# Reading a Minibinder's Interface with an Antibiotic Biosynthesis Monooxygenase

The target is an antibiotic biosynthesis monooxygenase from Croceimicrobium; the sequence may be one domain of it.

Target sequence: MITHWKGDPPTAPYYAVIFISQKSEQLDGYAEADAEMMSEAQKQEGYLGYSSSGEPKQGIFISYWKDQESIQKWRAHSGHIQAKQNGKQSWYNYYHSIIAKVERSVIHGEWLEGIQ

Starting design, a 92-residue minibinder: HLSAKEELQIALRALREAKRTGDYDEEEVLDPLRRFVEALENGEDRSFLGLFESEAESDEFWELAAPFFVEDMELHDRLMAAIFQMAKRARQ

The predicted pose of the binder on its target:
Amino acid sequence: MITHWKGDPPTAPYYAVIFISQKSEQLDGYAEADAEMMSEAQKQEGYLGYSSSGEPKQGIFISYWKDQESIQKWRAHSGHIQAKQNGKQSWYNYYHSIIAKVERSVIHGEWLEGIQ
Amino acid sequence: HLSAKEELQIALRALREAKRTGDYDEEEVLDPLRRFVEALENGEDRSFLGLFESEAESDEFWELAAPFFVEDMELHDRLMAAIFQMAKRARQ
Repeated sequence: MITHWKGDPPTAPYYAVIFISQKSEQLDGYAEADAEMMSEAQKQEGYLGYSSSGEPKQGIFISYWKDQESIQKWRAHSGHIQAKQNGKQSWYNYYHSIIAKVERSVIHGEWLEGIQ
Repeated sequence: HLSAKEELQIALRALREAKRTGDYDEEEVLDPLRRFVEALENGEDRSFLGLFESEAESDEFWELAAPFFVEDMELHDRLMAAIFQMAKRARQ
């Protein structure tokens, strides 16, 4: 599990896009596309960070965004990346995408990178 | 009933016209996009990229359509769901 902020953790309100997935057996090209999507997300105006947890084939990925406009632009952009790669393979058996407004947020402690 | 490939070409024509003029009626672009998505939803296509003449055409579609998907998130959701279903059919 990893949590990474693109700067100081944001003050609520802000938005979270929650992606819950189970991958198929056909993952050709997934790692490259995932890396590209992560790289492109970090460049988007309004991107605030992410959290992720789970096994390689199923888990939860959360991206954080300043506002809904930033999310909408990212979704249109990431669809482009997915279409370029998905034409070769179906990567997901299941996914559930949620857009949520974060009304309150509290952080205690520091996330320690590099542990297990 | 037009095929998804035929509806795609109509949508691409509308998108290209909107870019060329810079001044467009949303319905002139959204209607063809909606028809394309509907054709995908109702069809038996097994490859989204296979609908395009080239990778360059696919890239063009996404670049040109992005502002309209920002305007109509539900249409974007429908397209992505249809692509997901096509990928599942291809695995059969």

The structures here are computed, not measured, and so is the effect of each sequence change, which is inferred from how a structure prediction model rates the interface.

## Helices 3 and 4 along the target's Q72 to K84 stretch

The first incumbent is the starting design. In its helix 3, W62 packs against the target's G79, H80 and A83. What happens with W to Y at position 62? Computed binding stays about level, and the incumbent stands. Y62 rests on the same three residues, and the binder's E55 gains a salt bridge with the target's K84. Probably one aromatic ring does the other's job here.

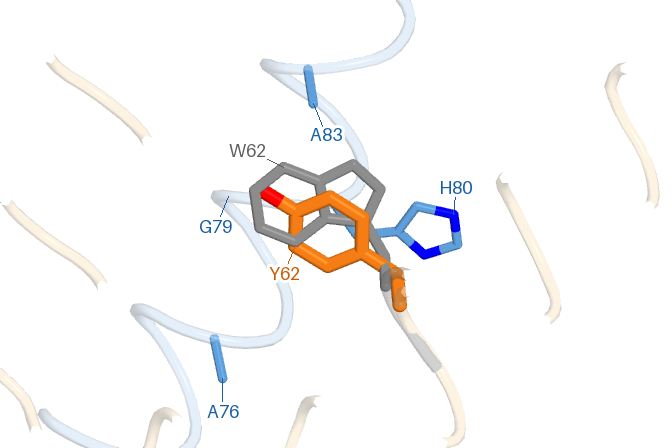
W to Y at position 62, with the old side chain in gray, the new one in orange and the target's A76, G79, H80 and A83 in blue. Only one of the repeated predictions is pictured each time, with dashes for its possible hydrogen bonds; the discussion ignores those that don't recur across predictions.

The next round pairs V to I at position 70 with F to M at position 84. V70, in helix 3, lies on the target's Q72 and K73; F84, in helix 4, lies on Y92, N93 and Y95. Does the pair help? Computed binding goes down, and the incumbent is kept. The model offers no placement it trusts, so no new contacts can be read. Methionine has no aromatic ring to set against the target's tyrosines, which may matter, but the round does not separate the two mutations.

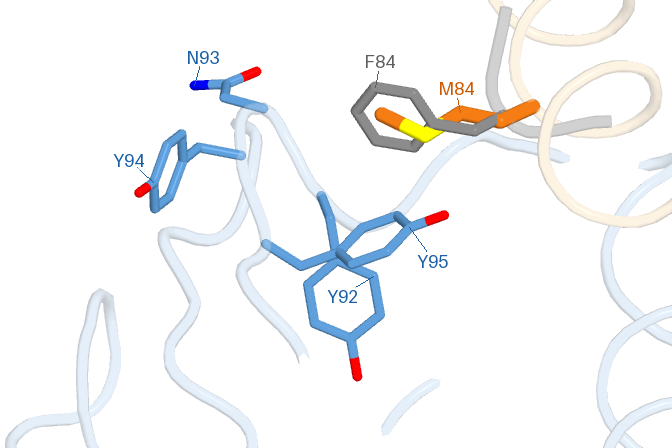
F to M at position 84, beside the target's Y92, N93, Y94 and Y95.

Now consider two acidic residues of the binder. E55, in helix 3, only grazes the target's K84, while D77, in helix 4, forms a salt bridge with R75. How do E to L at position 55 and D to E at position 77 fare together? Computed binding falls, and the incumbent remains. Again there is no reliable pose. Position 77 keeps its negative charge, but position 55 loses one near a lysine, a possible part of the cost.

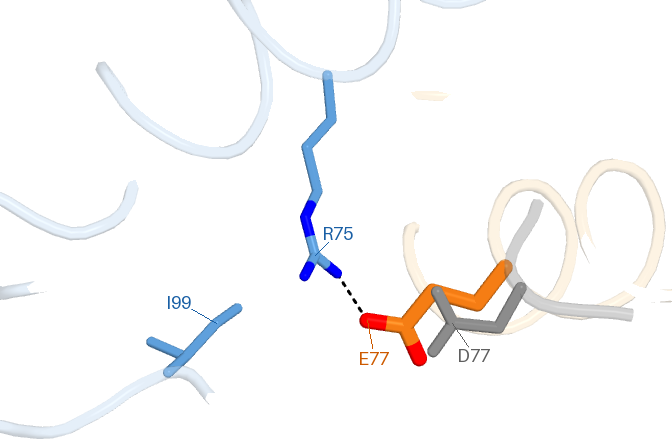
D to E at position 77, beside the target's R75 and I99.

W to Y at position 62 returns, this time with S to F at position 58, one helical turn earlier. S58 has no steady contact with the target, and W62 has the contacts already described. What does the pair do? Computed binding goes up by a large margin, and the double mutant becomes the incumbent. F58 covers the target's H80, A83 and K84, while Y62 keeps its old neighbours. Since the change at 62 made little difference alone, the gain points to F58, probably because a large nonpolar ring fills space that a small serine left open.

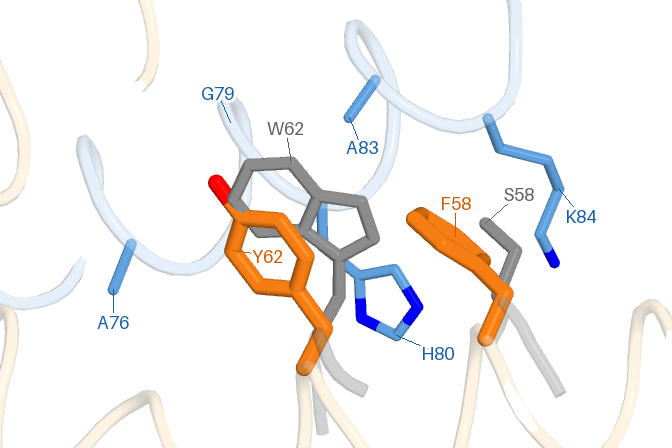
W to Y at position 62 and S to F at position 58, beside the target's A76, G79, H80, A83 and K84.

## Position 62 and the end of helix 4

Y62 still sits on the target's G79, H80 and A83. Near the end of helix 4, R91 packs on Q26 and hydrogen-bonds to the backbone of S90. Can the binder take Y to R at position 62 along with R to I at position 91? Computed binding drops steeply, and the incumbent holds. No trustworthy pose comes back. Arginine swaps a ring for a positive charge in a neighbourhood that includes K84, and isoleucine's side chain cannot hydrogen-bond; either could contribute.

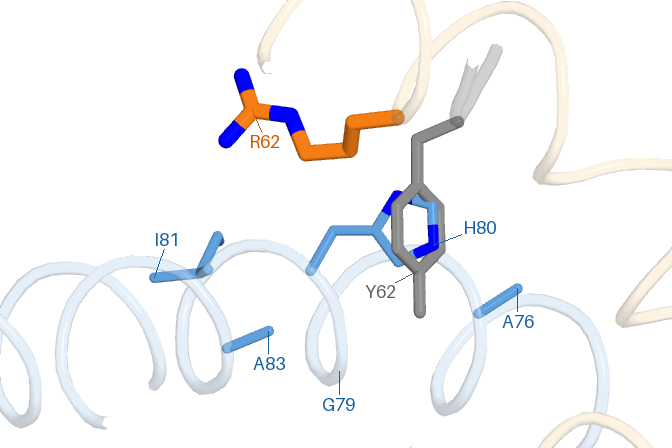
Y to R at position 62, beside the target's A76, G79, H80, I81 and A83.

What if position 91 changes alone, from R to Q? The arginine being replaced has the same contacts with Q26 and S90. Computed binding goes up, and this version is the new incumbent. Q91 hydrogen-bonds to the target's Q26 and packs on S90. A neutral polar side chain seems well matched to these neutral polar neighbours.

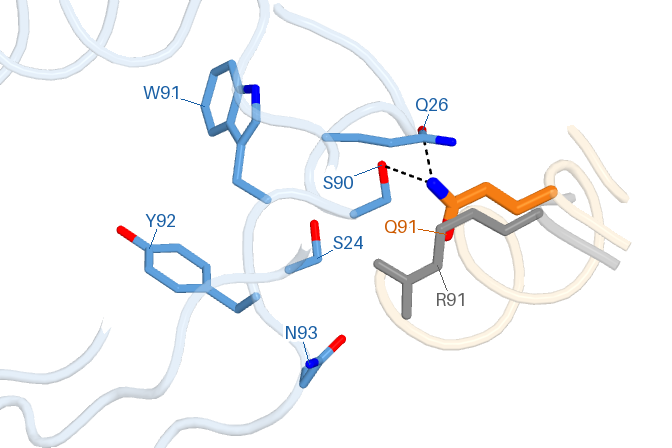
R to Q at position 91, beside the target's S24, Q26, S90, W91, Y92 and N93.

## Position 58, the loop before helix 3, and the middle of helices 3 and 4

F58 lies on the target's H80, A83 and K84, and Y62 on G79, H80 and A83. Would F to Y at position 58 and Y to K at position 62 preserve that surface? Computed binding falls sharply, so the incumbent stays. The model settles on no dependable arrangement. Tyrosine keeps a ring at 58, whereas lysine removes one at 62 and brings a positive charge, so the second mutation is the likelier problem, though the pair is not separated.

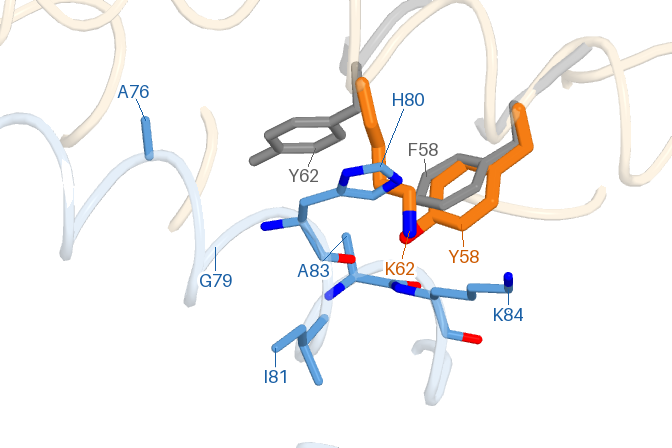
F to Y at position 58 and Y to K at position 62, laid onto the earlier design's pose, beside the target's A76, G79, H80, I81, A83 and K84.

L49, in the loop before helix 3, packs on the target's K84, and A87, in helix 4, just reaches S90. Do bulkier side chains serve better, with L to F at position 49 and A to V at position 87? Computed binding goes down, and the incumbent is unchanged. Yet F49 still meets K84, V87 now packs on N86 and S90, and the backbone of the binder's F48 hydrogen-bonds to N86. The binder's F84 does lose Y92, but the contacts as a whole do not explain the decline.

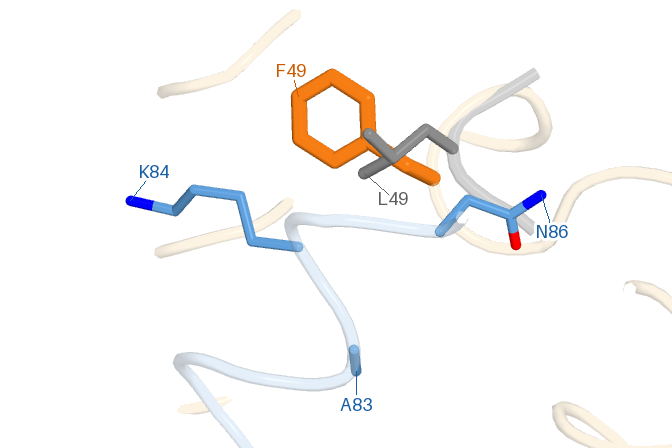
L to F at position 49, beside the target's A83, K84 and N86.

A66, in helix 3, lightly touches the target's A76; M73, in helix 4, packs on Q72 and R75. What follows from A to E at position 66 with M to Q at position 73? Computed binding hardly moves, and the incumbent is retained. E66 packs on A76, and Q73 packs on Q72 and hydrogen-bonds to R75, while L49 loses K84. Glutamine's polarity probably suits R75, which may offset the loss of a nonpolar side chain.

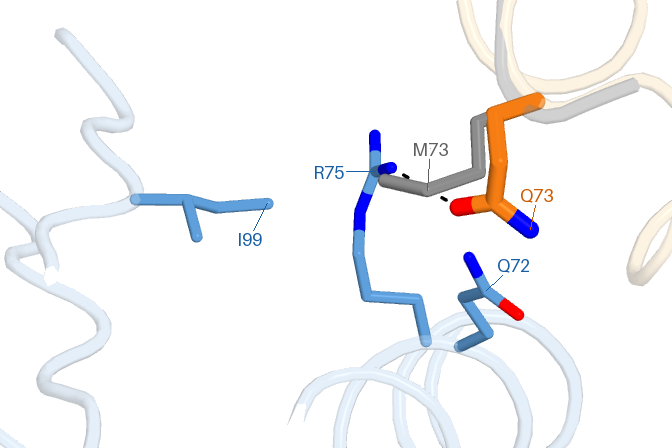
M to Q at position 73, beside the target's Q72, R75 and I99.

Y62 and V70 come up together next, the first on the target's G79, H80 and A83, the second on Q72 and K73. Does it matter if Y becomes F at position 62 and V becomes I at position 70? Computed binding is much the same, and the incumbent carries on. F62 keeps H80 and A83 but not G79; I70 adds A76, which H76 of the binder gives up. Both mutations preserve the basic character of the side chain, ring for ring and nonpolar for nonpolar, which likely explains the tolerance.

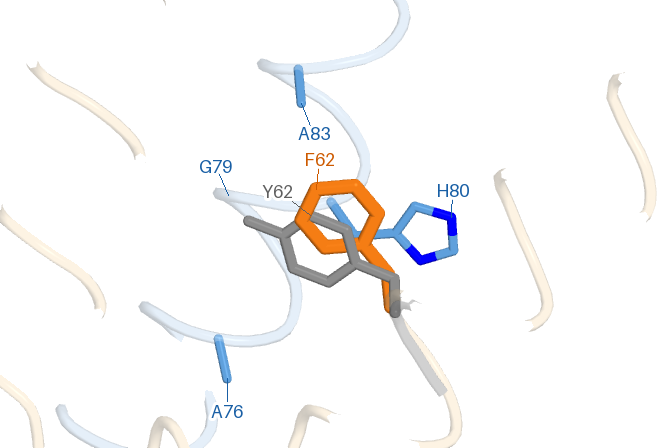
Y to F at position 62, beside the target's A76, G79, H80 and A83.

Could larger aromatics reach further, with E to Y at position 55 and M to W at position 73? E55 only brushes the target's K84, and M73 packs on Q72 and R75. Computed binding declines, and the incumbent stays put. The reach is real in the model: Y55 packs on K84 and K88, and W73 on Q68, I71, Q72 and I99, with a hydrogen bond to Q72. But V70 loses Q72, and L49 loses K84. Losing E55's negative charge beside lysines may also count against the pair.

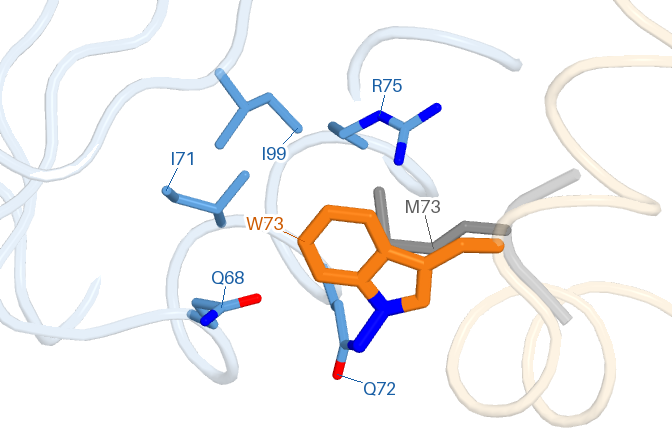
M to W at position 73, beside the target's Q68, I71, Q72, R75 and I99.

## Helix 4 and a distant site in helix 1

H76, in helix 4, packs on the target's A76, while A82, in the same helix, has no steady contact. What do H to F at position 76 and A to I at position 82 bring? Computed binding drops by a wide margin, and the incumbent survives. F76 packs on R75 instead of A76, I82 still touches nothing steadily, and L49 loses K84. These shifts look too modest to account for so large a fall.

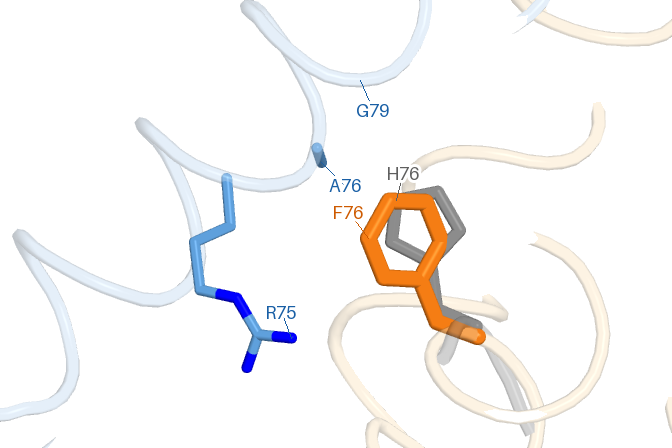
H to F at position 76, beside the target's R75, A76 and G79.

How do two phenylalanines compare with smaller, branched side chains? The mutations are F to I at position 58, where F packs on the target's H80, A83 and K84, and F to L at position 84, where it packs on Y92 and Y95. Computed binding plunges, and the incumbent keeps its place. I58 retains only K84, and L84 only Y95. Losing the ring at 84, beside tyrosines, is a plausible contributor, but the round cannot divide the blame.

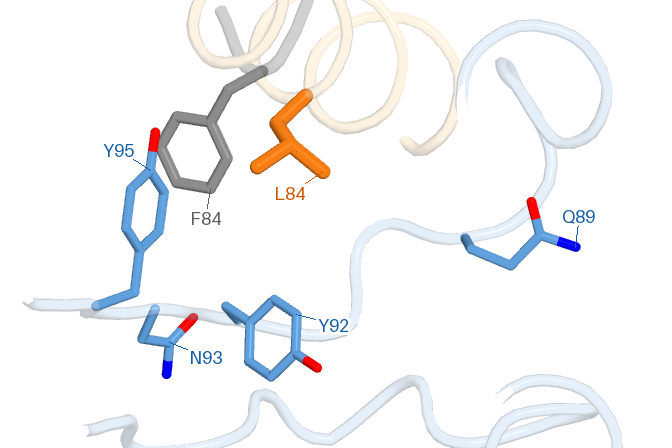
F to L at position 84, beside the target's Q89, Y92, N93 and Y95.

M to Q at position 73 comes back, now with A to P at position 4. M73 packs on the target's Q72 and R75; A4, in helix 1, has no steady contact. Does the new partner change the result? Computed binding goes up, and the pair enters the incumbent. Q73 again packs on Q72 and hydrogen-bonds to R75, E63 newly packs on H80, and P4 touches nothing steadily. The polar match at R75 may help, but the contacts do not show what P4 adds, so the credit stays undivided.

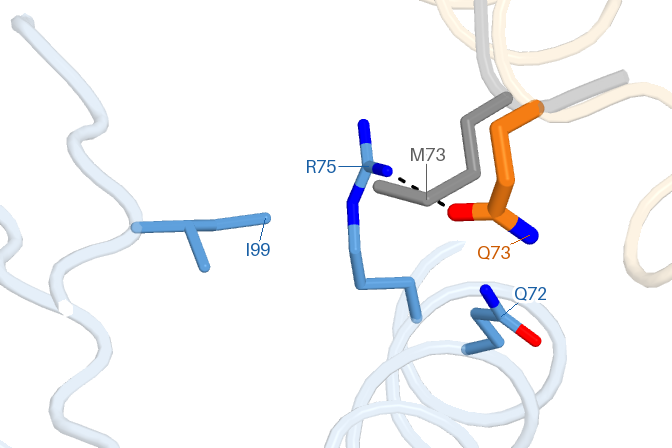
M to Q at position 73, beside the target's Q72, R75 and I99.

## Acidic positions and their neighbours

In helix 3, D59 hydrogen-bonds to the target's H80, packs on it, and forms a salt bridge with K84. In helix 4, D77 has its salt bridge with R75. Can the binder spare both charges, with D to N at position 59 and D to W at position 77? Computed binding falls heavily, and the incumbent endures. N59 still hydrogen-bonds to and packs on H80, and W77 packs on R75, but both original salt bridges are gone. E55 gains one with K84, evidently not enough to compensate.

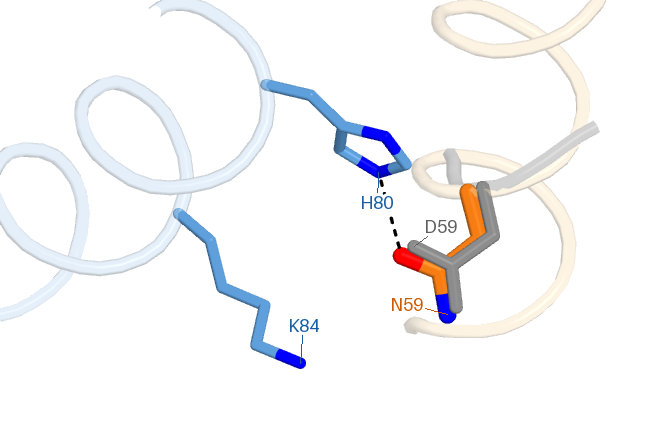
D to N at position 59, beside the target's H80 and K84.

Next, F to N at position 58 meets D to W at position 59. F58 packs on the target's H80, A83 and K84, and D59 has the contacts just described. Is it enough to have a polar and an aromatic residue side by side, in swapped order? Computed binding collapses, and the incumbent is untouched. No confident placement emerges. The swap removes a nonpolar side chain at 58 and a negative charge near K84, and either loss could hurt.

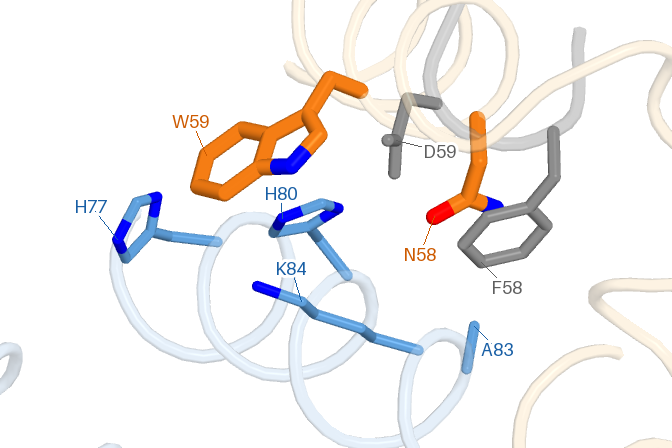
D to W at position 59 and F to N at position 58, beside the target's H77, H80, A83 and K84.

What about D to Y at position 77 and M to Q at position 80? D77 pairs with the target's R75, and M80, also in helix 4, packs on G79 and Q82. Computed binding goes down, and the incumbent persists. Y77 packs on R75, and Q80 hydrogen-bonds to it but leaves G79 and Q82. A hydrogen bond probably makes poor payment for a salt bridge, though the change at 80 may share the cost.

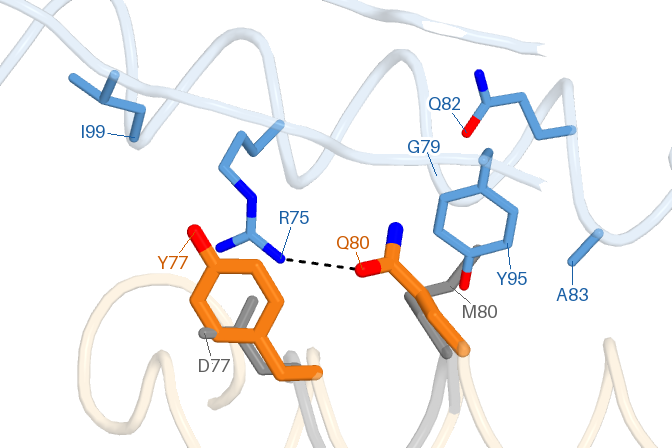
M to Q at position 80 and D to Y at position 77, beside the target's R75, G79, Q82, A83, Y95 and I99.

Finally, F58 packs on the target's H80, A83 and K84, and E63, in helix 3, packs on H80. Do F to L at position 58 and E to N at position 63 weaken the interface? Computed binding shows no real change, and the incumbent stays. L58 keeps A83 and K84, N63 barely reaches H80, and E55 picks up a salt bridge with K84. Leucine is still large and nonpolar, and the new charge pairing may make up for some lost contact.

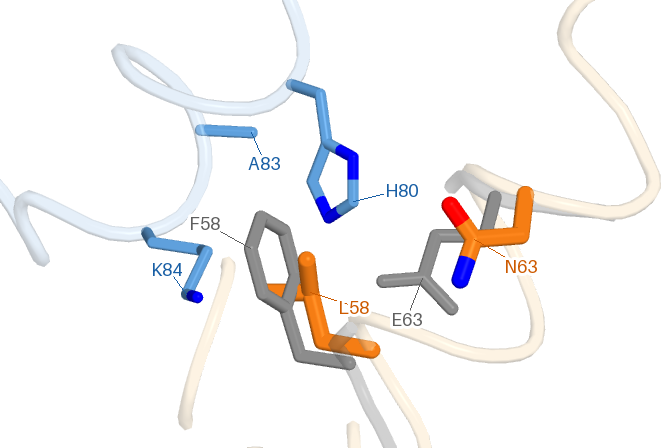
F to L at position 58 and E to N at position 63, beside the target's H80, A83 and K84.

## What this surface asks of a binder

The overall best is the incumbent from the round that added P4 and Q73. It also carries F58, Y62 and Q91, and its computed binding is far above the starting design's.

Final design: HLSPKEELQIALRALREAKRTGDYDEEEVLDPLRRFVEALENGEDRSFLGLFESEAEFDEFYELAAPFFVEDQELHDRLMAAIFQMAKRAQQ

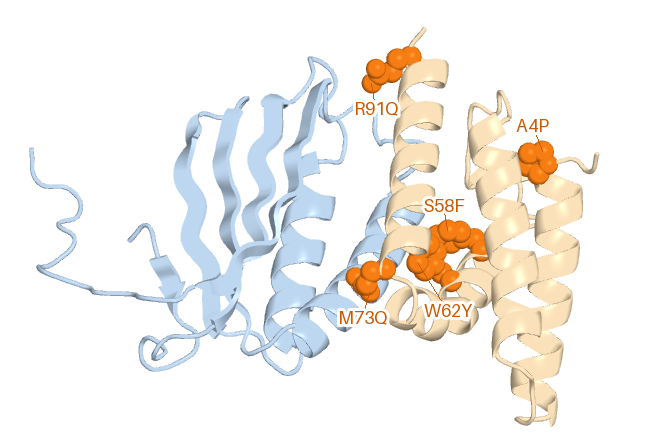
The whole final complex, with the target in pale blue, the binder in pale orange and the side chains that differ from the start as orange spheres.

The predictions favor a nonpolar patch on helix 3 over the target's H80, A83 and K84. Position 58 wants a large nonpolar side chain: phenylalanine brings the clearest gain, and leucine is tolerated alongside another change. Position 62 accepts tryptophan, tyrosine or phenylalanine, while both pairs that put a positive charge there fare badly.

Around that patch, negative charge appears valuable. D59 faces K84 and D77 faces R75, and every pair that alters either one lowers computed binding, even where D77 becomes glutamate. Replacing E55 also coincides with losses, though always with a second mutation present.

On helix 4, glutamine at 73 suits Q72 and R75, and glutamine at 91 suits the polar surface near Q26 and S90; only the change at 91 is shown to help by itself. F84 is best left aromatic beside the tyrosines, since both pairs that remove its ring do worse. Extra bulk is no safe route to improvement: larger side chains at 49 and 87, or at 55 and 73, add contacts yet come with lower computed binding.